# Nanobody variants against the ANC-1 calponin-homology domain

The target is the calponin-homology (CH) domain of nuclear anchorage protein 1 (ANC-1) from Caenorhabditis elegans.

Target sequence: KAQKNTFTRWINFHLEEHSSSGRIEDLFEDIRDGVLLCHLIEVLTGEALAVHKGRVSKRVHHIANLTTALTVLRRRGLELINNNAADIADGNPRIVLGLIWQIILHFQ

Starting nanobody, numbered sequentially rather than by an antibody scheme: EVQLVESGGGLVQPGRSLTLSCAASGFSVSSNPVGWYRQAPGKQRELVAAISDDYIKYADSVKGRFTISRDNAKNSIYLQMNSLRPEDTALYYCAAFLGVSGTNYWGQGTQVTVSS

Structure prediction before any mutation:
Amino acid sequence: KAQKNTFTRWINFHLEEHSSSGRIEDLFEDIRDGVLLCHLIEVLTGEALAVHKGRVSKRVHHIANLTTALTVLRRRGLELINNNAADIADGNPRIVLGLIWQIILHFQ
Amino acid sequence: EVQLVESGGGLVQPGRSLTLSCAASGFSVSSNPVGWYRQAPGKQRELVAAISDDYIKYADSVKGRFTISRDNAKNSIYLQMNSLRPEDTALYYCAAFLGVSGTNYWGQGTQVTVSS
């Protein structure tokens, strides 16, 4: 989908500035563990986020990373109504696209 | 080459309406996020309205008065501005978000002046 590709390019443009981050290859899968989202927020805000990257297959760690990210975004003033860590961890395309667009609109 | 060309600005009395148009080339308005921003003298450029897929966002100051739309066949973006107020006076820019440079592509702007 064109929106998916556009958002992926934007995210990866910013992640290039992150000294230790990977990149998005498949947005709806790669955002699920919260690591790349936290890295994006670190680039956009200059804040350091506590990111759990090891032993990465556990859902509790995915939820923790996503919750950290959402908390920072809400503190920064984003209205993330109906966005929760579980839906992002499930890779729900509509929820993920809406979240990324809200981030783009806030930080661009 | 990406181009955005705004038109439709002018001098209008408070309470009147204007429609701004933006002709886009070099990309598809149906496939990419697009929007309208404005900048009043001495102020920062601010979002007025943006649309991506089925998500539309309006600035609080224009909700209920302005409507963003697209015409995919004409590859054009519109801003219908009703109930105009003096504080709507600004240079209005069409914008496209293509993801490449981390910022929008911008048109040259079209001036809207609301004054009695």

All structures and binding outcomes here are computed predictions, untested by experiment.

## 1. S52I/S101E

In the S52I/S101E variant, predicted recognition of the target is far poorer than in the starting design, which remains the incumbent. In the binder's CDR2, Ser52 hydrogen-bonds to target Gln3 and rests against Trp101, while CDR3 Ser101 only grazes target Phe13. The candidate cannot be placed reliably. Trading a small hydroxyl side chain for branched isoleucine is a plausible cause, though the mutations are not separated.

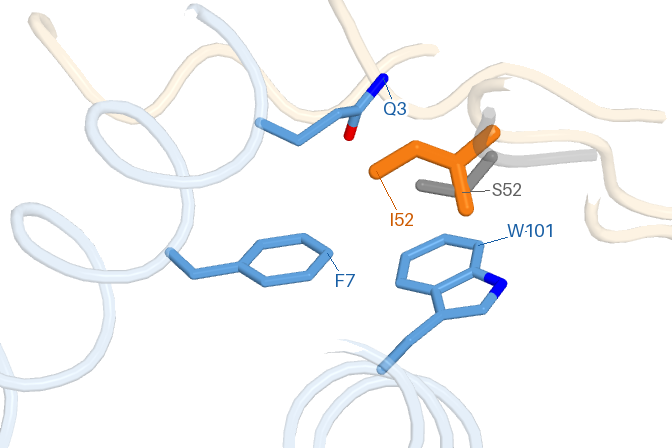
S52I laid onto the earlier pose, with the old side chain gray, the new one orange and target Gln3, Phe7 and Trp101 blue. Each close-up shows one of several predicted models, with close polar atoms joined by dashes; a bond that most other predictions lack is treated as absent in the text.

## 2. D54Q/S101E

For the D54Q/S101E variant, the predicted strength of binding stays about the same, and neither mutation is kept. CDR2 Asp54 forms a salt bridge with target Arg94; Gln54 replaces it with hydrogen bonds to that residue's side chain and backbone. Binder Glu101 lies against target Phe13. Its tolerance here points to S52I as the problem in candidate 1.

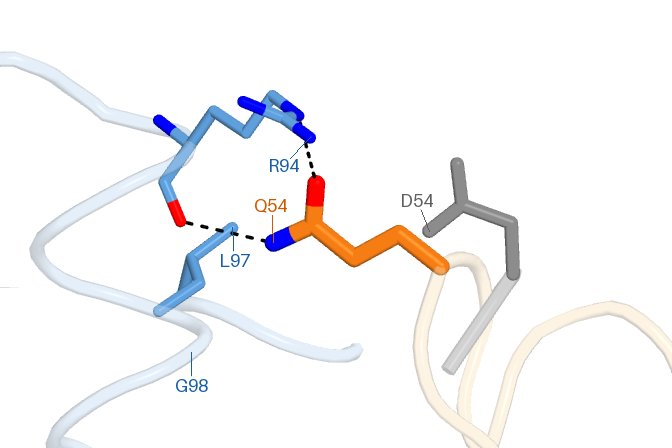
D54Q with target Arg94, Leu97 and Gly98.

## 3. I51V/G102L

In this model, I51V/G102L appears to leave the binder far better at binding the target. CDR2 residue 51 only brushes target Trp101, before and after. In CDR3, Gly102 hardly reaches target Trp10, whereas Leu102 nestles against Trp10 and Ile104 and makes a backbone hydrogen bond to Gln108. Covering this hydrophobic patch probably drives the gain.

The pose also shifts. Binder Ser52 adds a backbone hydrogen bond to target Gln3, and binder Tyr55 reaches Gln3 and Arg94. Binder Pro33 leaves target Phe7, and binder Phe97 leaves Thr6 and Trp10. Both mutations carry forward.

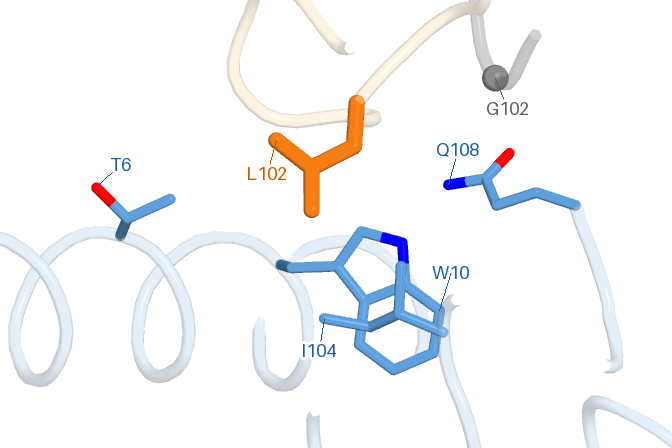
G102L, with the old binder laid onto the new pose, beside target Thr6, Trp10, Ile104 and Gln108.

## 4. Y55I/L102I

In the Y55I/L102I variant, modelled recognition is far poorer than in the incumbent. CDR2 Tyr55 spans target Gln3, Arg94, Leu97, Gly98 and Trp101, while binder Leu102 covers Trp10 and Ile104. The candidate has no dependable binding mode and is dropped. Isoleucine branches close to the backbone and may fit either site badly.

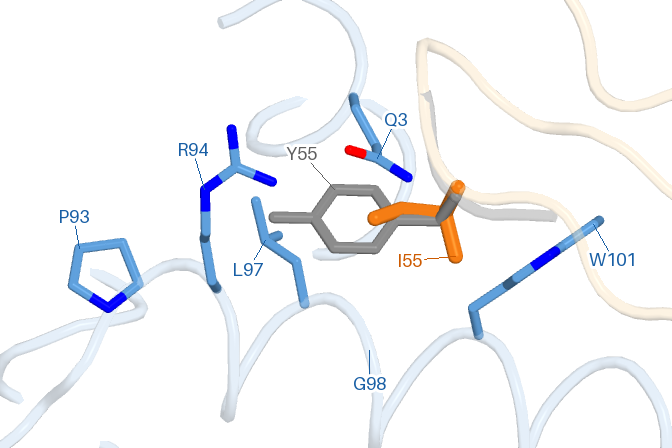
Y55I laid onto the earlier pose, with target Gln3, Arg94, Leu97, Gly98 and Trp101.

## 5. S52L/L102W

For the S52L/L102W variant, the computed strength of binding shrinks sharply, and the incumbent stands. Binder Ser52 sits against target Phe7 and Trp101 while hydrogen-bonding to Gln3. Leucine removes its hydroxyl and adds bulk, and tryptophan needs much more room than binder Leu102 beside target Trp10. Crowding at either site could explain why no convincing complex emerges.

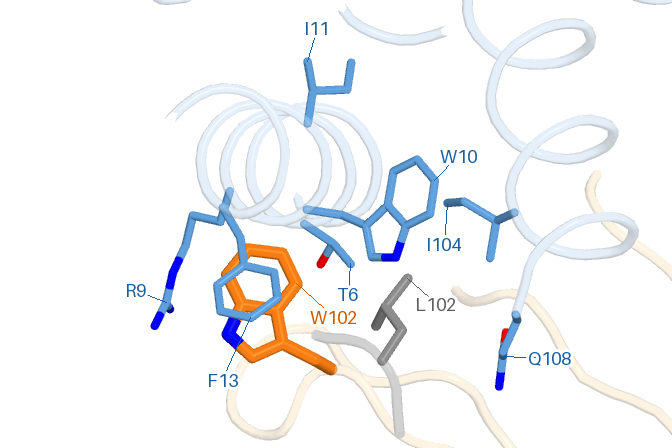
L102W with target Thr6, Trp10, Phe13, Ile104 and Gln108.

## 6. P33F

In this model, P33F appears to leave the binder far worse at binding, and it is not kept. CDR1 Pro33 lies against target Trp101; with phenylalanine there, the binder's placement becomes uncertain. The aromatic ring is probably too large, and the loop may also miss proline's rigidity.

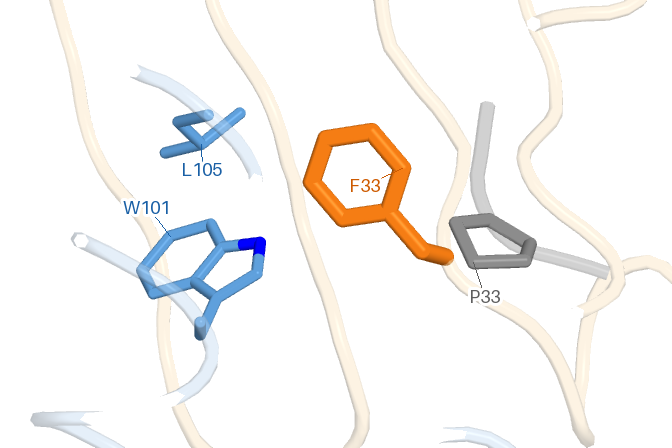
P33F with target Trp101 and Leu105.

## 7. D53T/Y55L

In the D53T/Y55L variant, predicted recognition is improved over the incumbent. In CDR2, Thr53 makes less contact with target Gln3 than Asp53 does. Binder Leu55 gives up tyrosine's contact with target Arg94 and reaches Phe7, while retaining Gln3, Leu97, Gly98 and Trp101, including the backbone hydrogen bond to Trp101. Binder Ser101 also gains a backbone hydrogen bond to target Trp10.

Leucine may better suit this largely nonpolar surface between helices, although its share of the gain is not isolated. Both mutations carry forward.

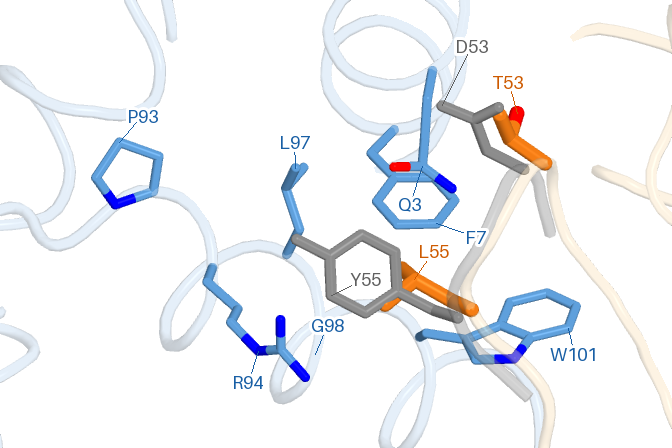
D53T/Y55L with target Gln3, Phe7, Arg94, Leu97, Gly98 and Trp101.

## 8. P33I/D54T

For the P33I/D54T variant, the expected strength of binding falls steeply, so the incumbent stays. No reliable complex is predicted. Binder Asp54 only skims target Gln3 in the incumbent, whereas binder Pro33 presses against Trp101. Given the result for P33F, losing proline is the likelier cause.

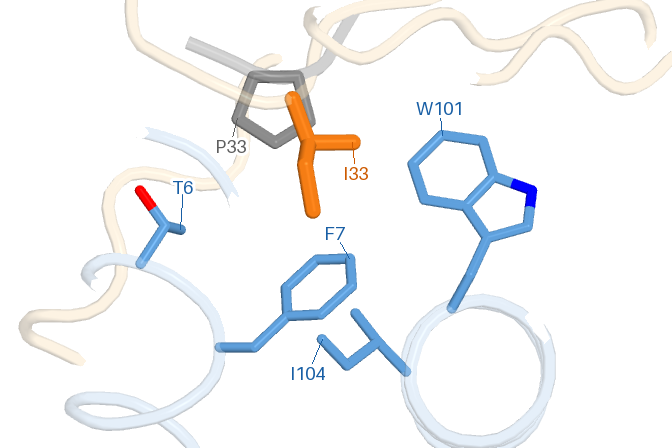
P33I with target Thr6, Phe7, Trp101 and Ile104.

## 9. L55Y/S101T

In this model, L55Y/S101T appears to leave the binder far worse at binding, and the pair is dropped. Binder Tyr55 again contacts target Arg94 instead of Phe7. Binder Thr101 keeps target Phe13 and Gln108 but lacks serine's backbone hydrogen bond to Trp10, and neighbouring binder Val100 comes away from Phe13. A new salt bridge from binder Lys63 to target Glu79 evidently does not compensate. Either loop, or both, may account for the loss.

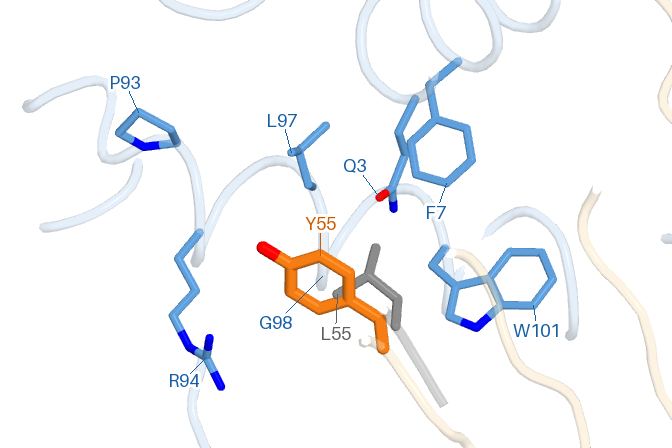
L55Y with target Gln3, Phe7, Arg94, Leu97, Gly98 and Trp101.

## 10. L102G

In the L102G variant, computed recognition is far poorer than in the incumbent. Binder Gly102 makes a backbone hydrogen bond to target Trp10 but has no side chain to cover Trp10 and Ile104. Binder Asn32 and Phe97 regain early contacts, while binder Ala50, Ser52 and Leu55 lose target Leu105, Phe7 and Gln3, respectively. This reversal isolates the value of Leu102, which stays, and suggests that it also helps seat CDR2.

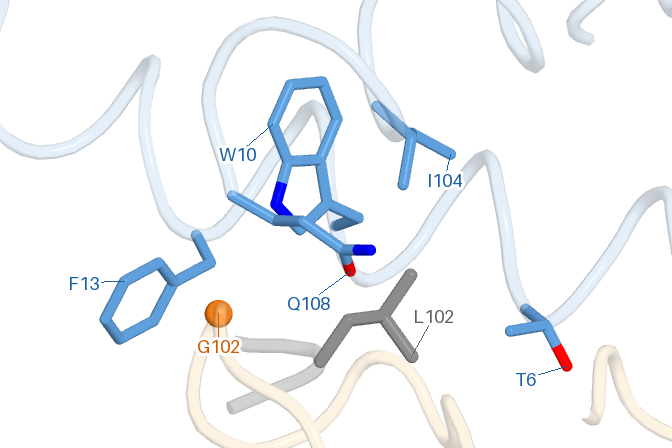
L102G with target Thr6, Trp10, Phe13, Ile104 and Gln108.

## 11. S52Q/L102M

For the S52Q/L102M variant, the predicted strength of binding shrinks greatly. The candidate finds no well-defined position on the target and is set aside. Methionine preserves the hydrophobic character of binder Leu102, so suspicion falls more on Gln52. It can hydrogen-bond, but may be too long for serine's place among target Gln3, Phe7 and Trp101.

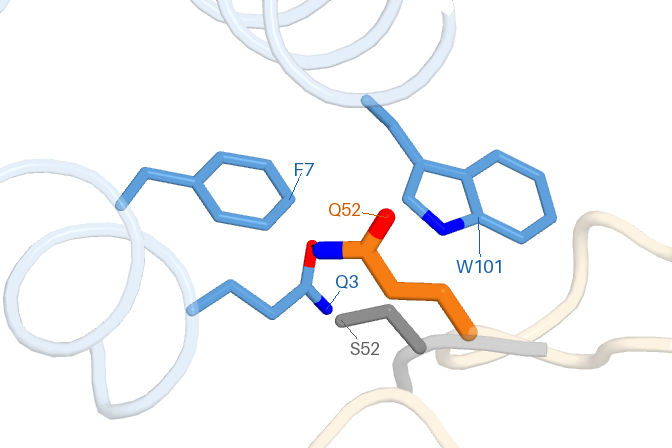
S52Q with target Gln3, Phe7 and Trp101.

## 12. S52R/K57D

In this model, S52R/K57D appears to leave the binder far worse at binding, and the incumbent holds. Arginine brings bulk and charge to binder Ser52's aromatic surroundings. Aspartate removes the long chain that CDR2 Lys57 lays against target Leu105 and reverses its charge. Either could hurt, but the predicted geometry is too uncertain to say which.

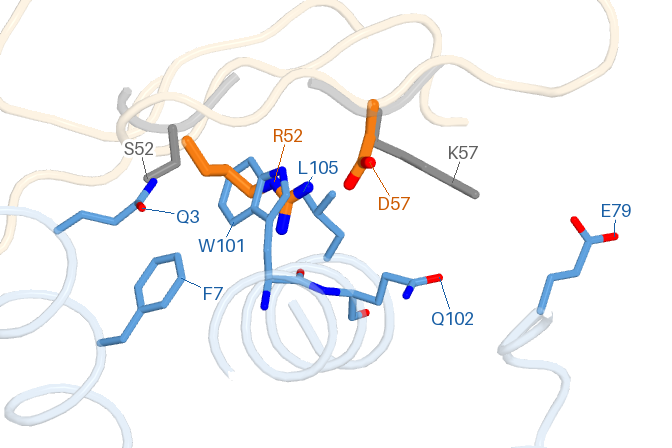
S52R/K57D laid onto the earlier pose, with target Gln3, Phe7, Glu79, Trp101 and Leu105.

## 13. N104R

In the N104R variant, modelled recognition is improved over the incumbent. CDR3 Asn104 scarcely reaches Gln108, the last residue of the target sequence. Arg104 lies along it and hydrogen-bonds to its backbone, probably because the longer side chain brings a donor within range. N104R carries forward.

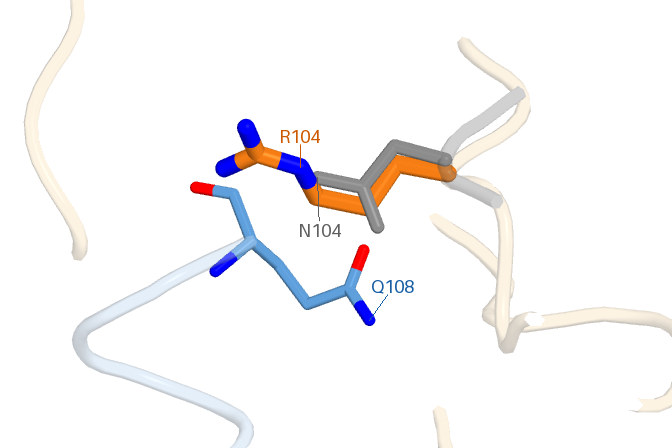
N104R with target Gln108.

## 14. L102Y

For the L102Y variant, the computed strength of binding shrinks, and leucine is retained. In the incumbent, binder Leu102 contacts target Thr6, Trp10 and Ile104. Tyr102 hydrogen-bonds to Thr6 and touches Phe7, Trp10, Ile104 and Gln108. These broader contacts do not explain the decline; the rigid, polar-tipped ring may simply fit less comfortably.

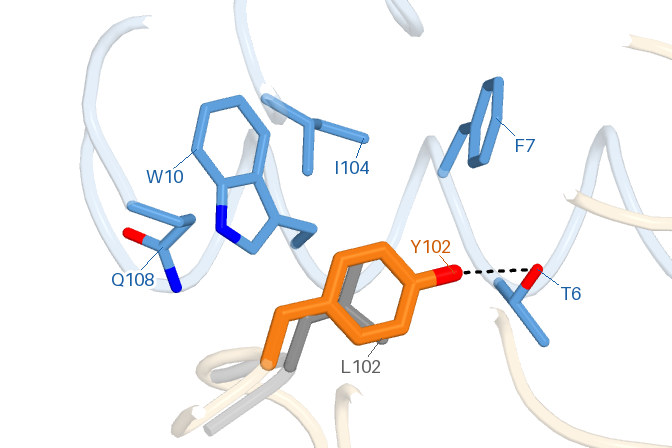
L102Y with target Thr6, Phe7, Trp10, Ile104 and Gln108.

## 15. V51Y/L102I

In this model, V51Y/L102I appears to leave the binder far worse at binding, and neither mutation is kept. Binder Tyr51, like valine, only brushes target Trp101. Binder Ile102 keeps target Trp10 and Ile104 and makes a backbone hydrogen bond to Gln108, but loses Thr6. Binder Ser101 also loses its backbone hydrogen bond to Trp10. These modest changes hardly explain so large a drop; tyrosine might also disturb the nanobody's own packing.

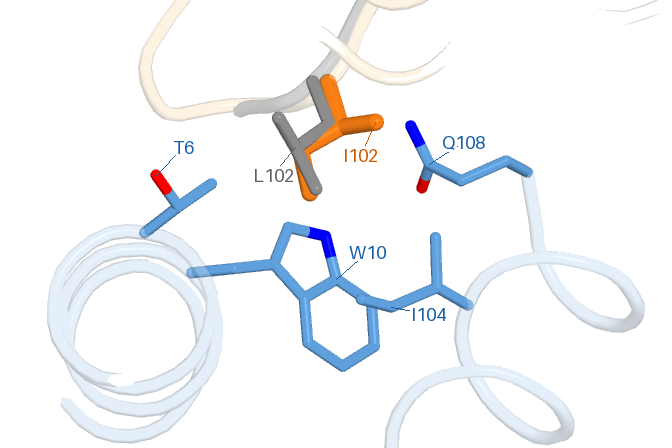
L102I with target Thr6, Trp10, Ile104 and Gln108.

## 16. L55Y/L102E

In the L55Y/L102E variant, predicted recognition is far poorer than in the incumbent. The candidate yields no trustworthy complex and is dropped. Binder Leu55 reaches target Phe7, which tyrosine misses in earlier candidates. Replacing binder Leu102 with glutamate would also put a charge against target Trp10 and Ile104, where shedding its water is likely to be costly.

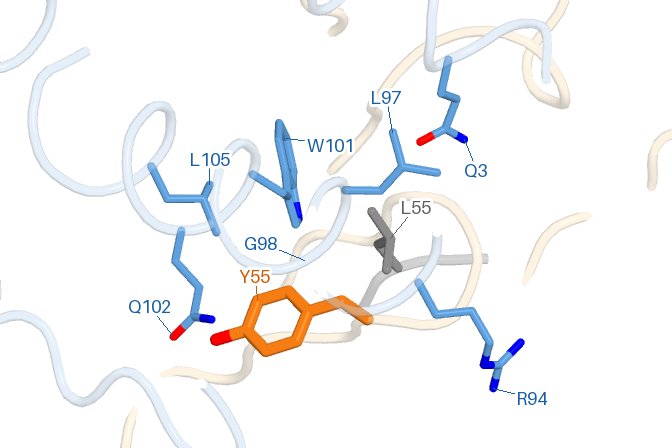
L55Y with target Gln3, Arg94, Leu97, Gly98 and Trp101.

## What the predictions favor

The best design overall is candidate 13, carrying I51V/D53T/Y55L/G102L/N104R. It is predicted to bind far better than the starting design, with a confidently modelled interface.

Final sequence: EVQLVESGGGLVQPGRSLTLSCAASGFSVSSNPVGWYRQAPGKQRELVAAVSTDLIKYADSVKGRFTISRDNAKNSIYLQMNSLRPEDTALYYCAAFLGVSLTRYWGQGTQVTVSS

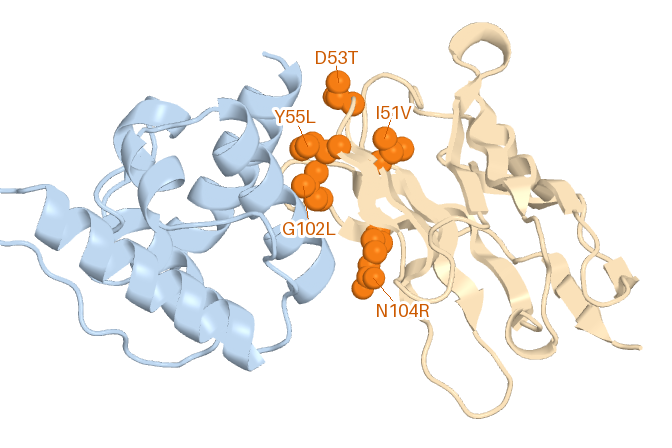
The final complex, with the target pale blue, the binder pale orange and side chains that differ from the start as orange spheres.

The predictions favor a binder that covers two neighbouring hydrophobic patches on the target's helices with medium-sized aliphatic side chains. The clearest case is binder Leu102, against target Thr6, Trp10 and Ile104: glycine is far worse there and tyrosine is worse. Binder Leu55 covers the patch around target Phe7, Leu97 and Trp101 and seems preferable to tyrosine, though that comparison always involves a second mutation.

Beside target Trp101, the models favor compact binder residues: proline at 33, and serine at 52, where it hydrogen-bonds to target Gln3. At the edge, a long hydrogen-bond donor, binder Arg104, reaches target Gln108. Binder Ala50, Lys57 and Phe97 gather around target Leu105, and binder Val100 and Ser101 cover Phe13.

The predictions argue against adding bulk at binder positions 33 and 52, and against moving away from leucine at 102, with much of that evidence coming from paired mutations. Binder positions 54 and 101 accept glutamine and glutamate together in the starting design, but with no predicted gain.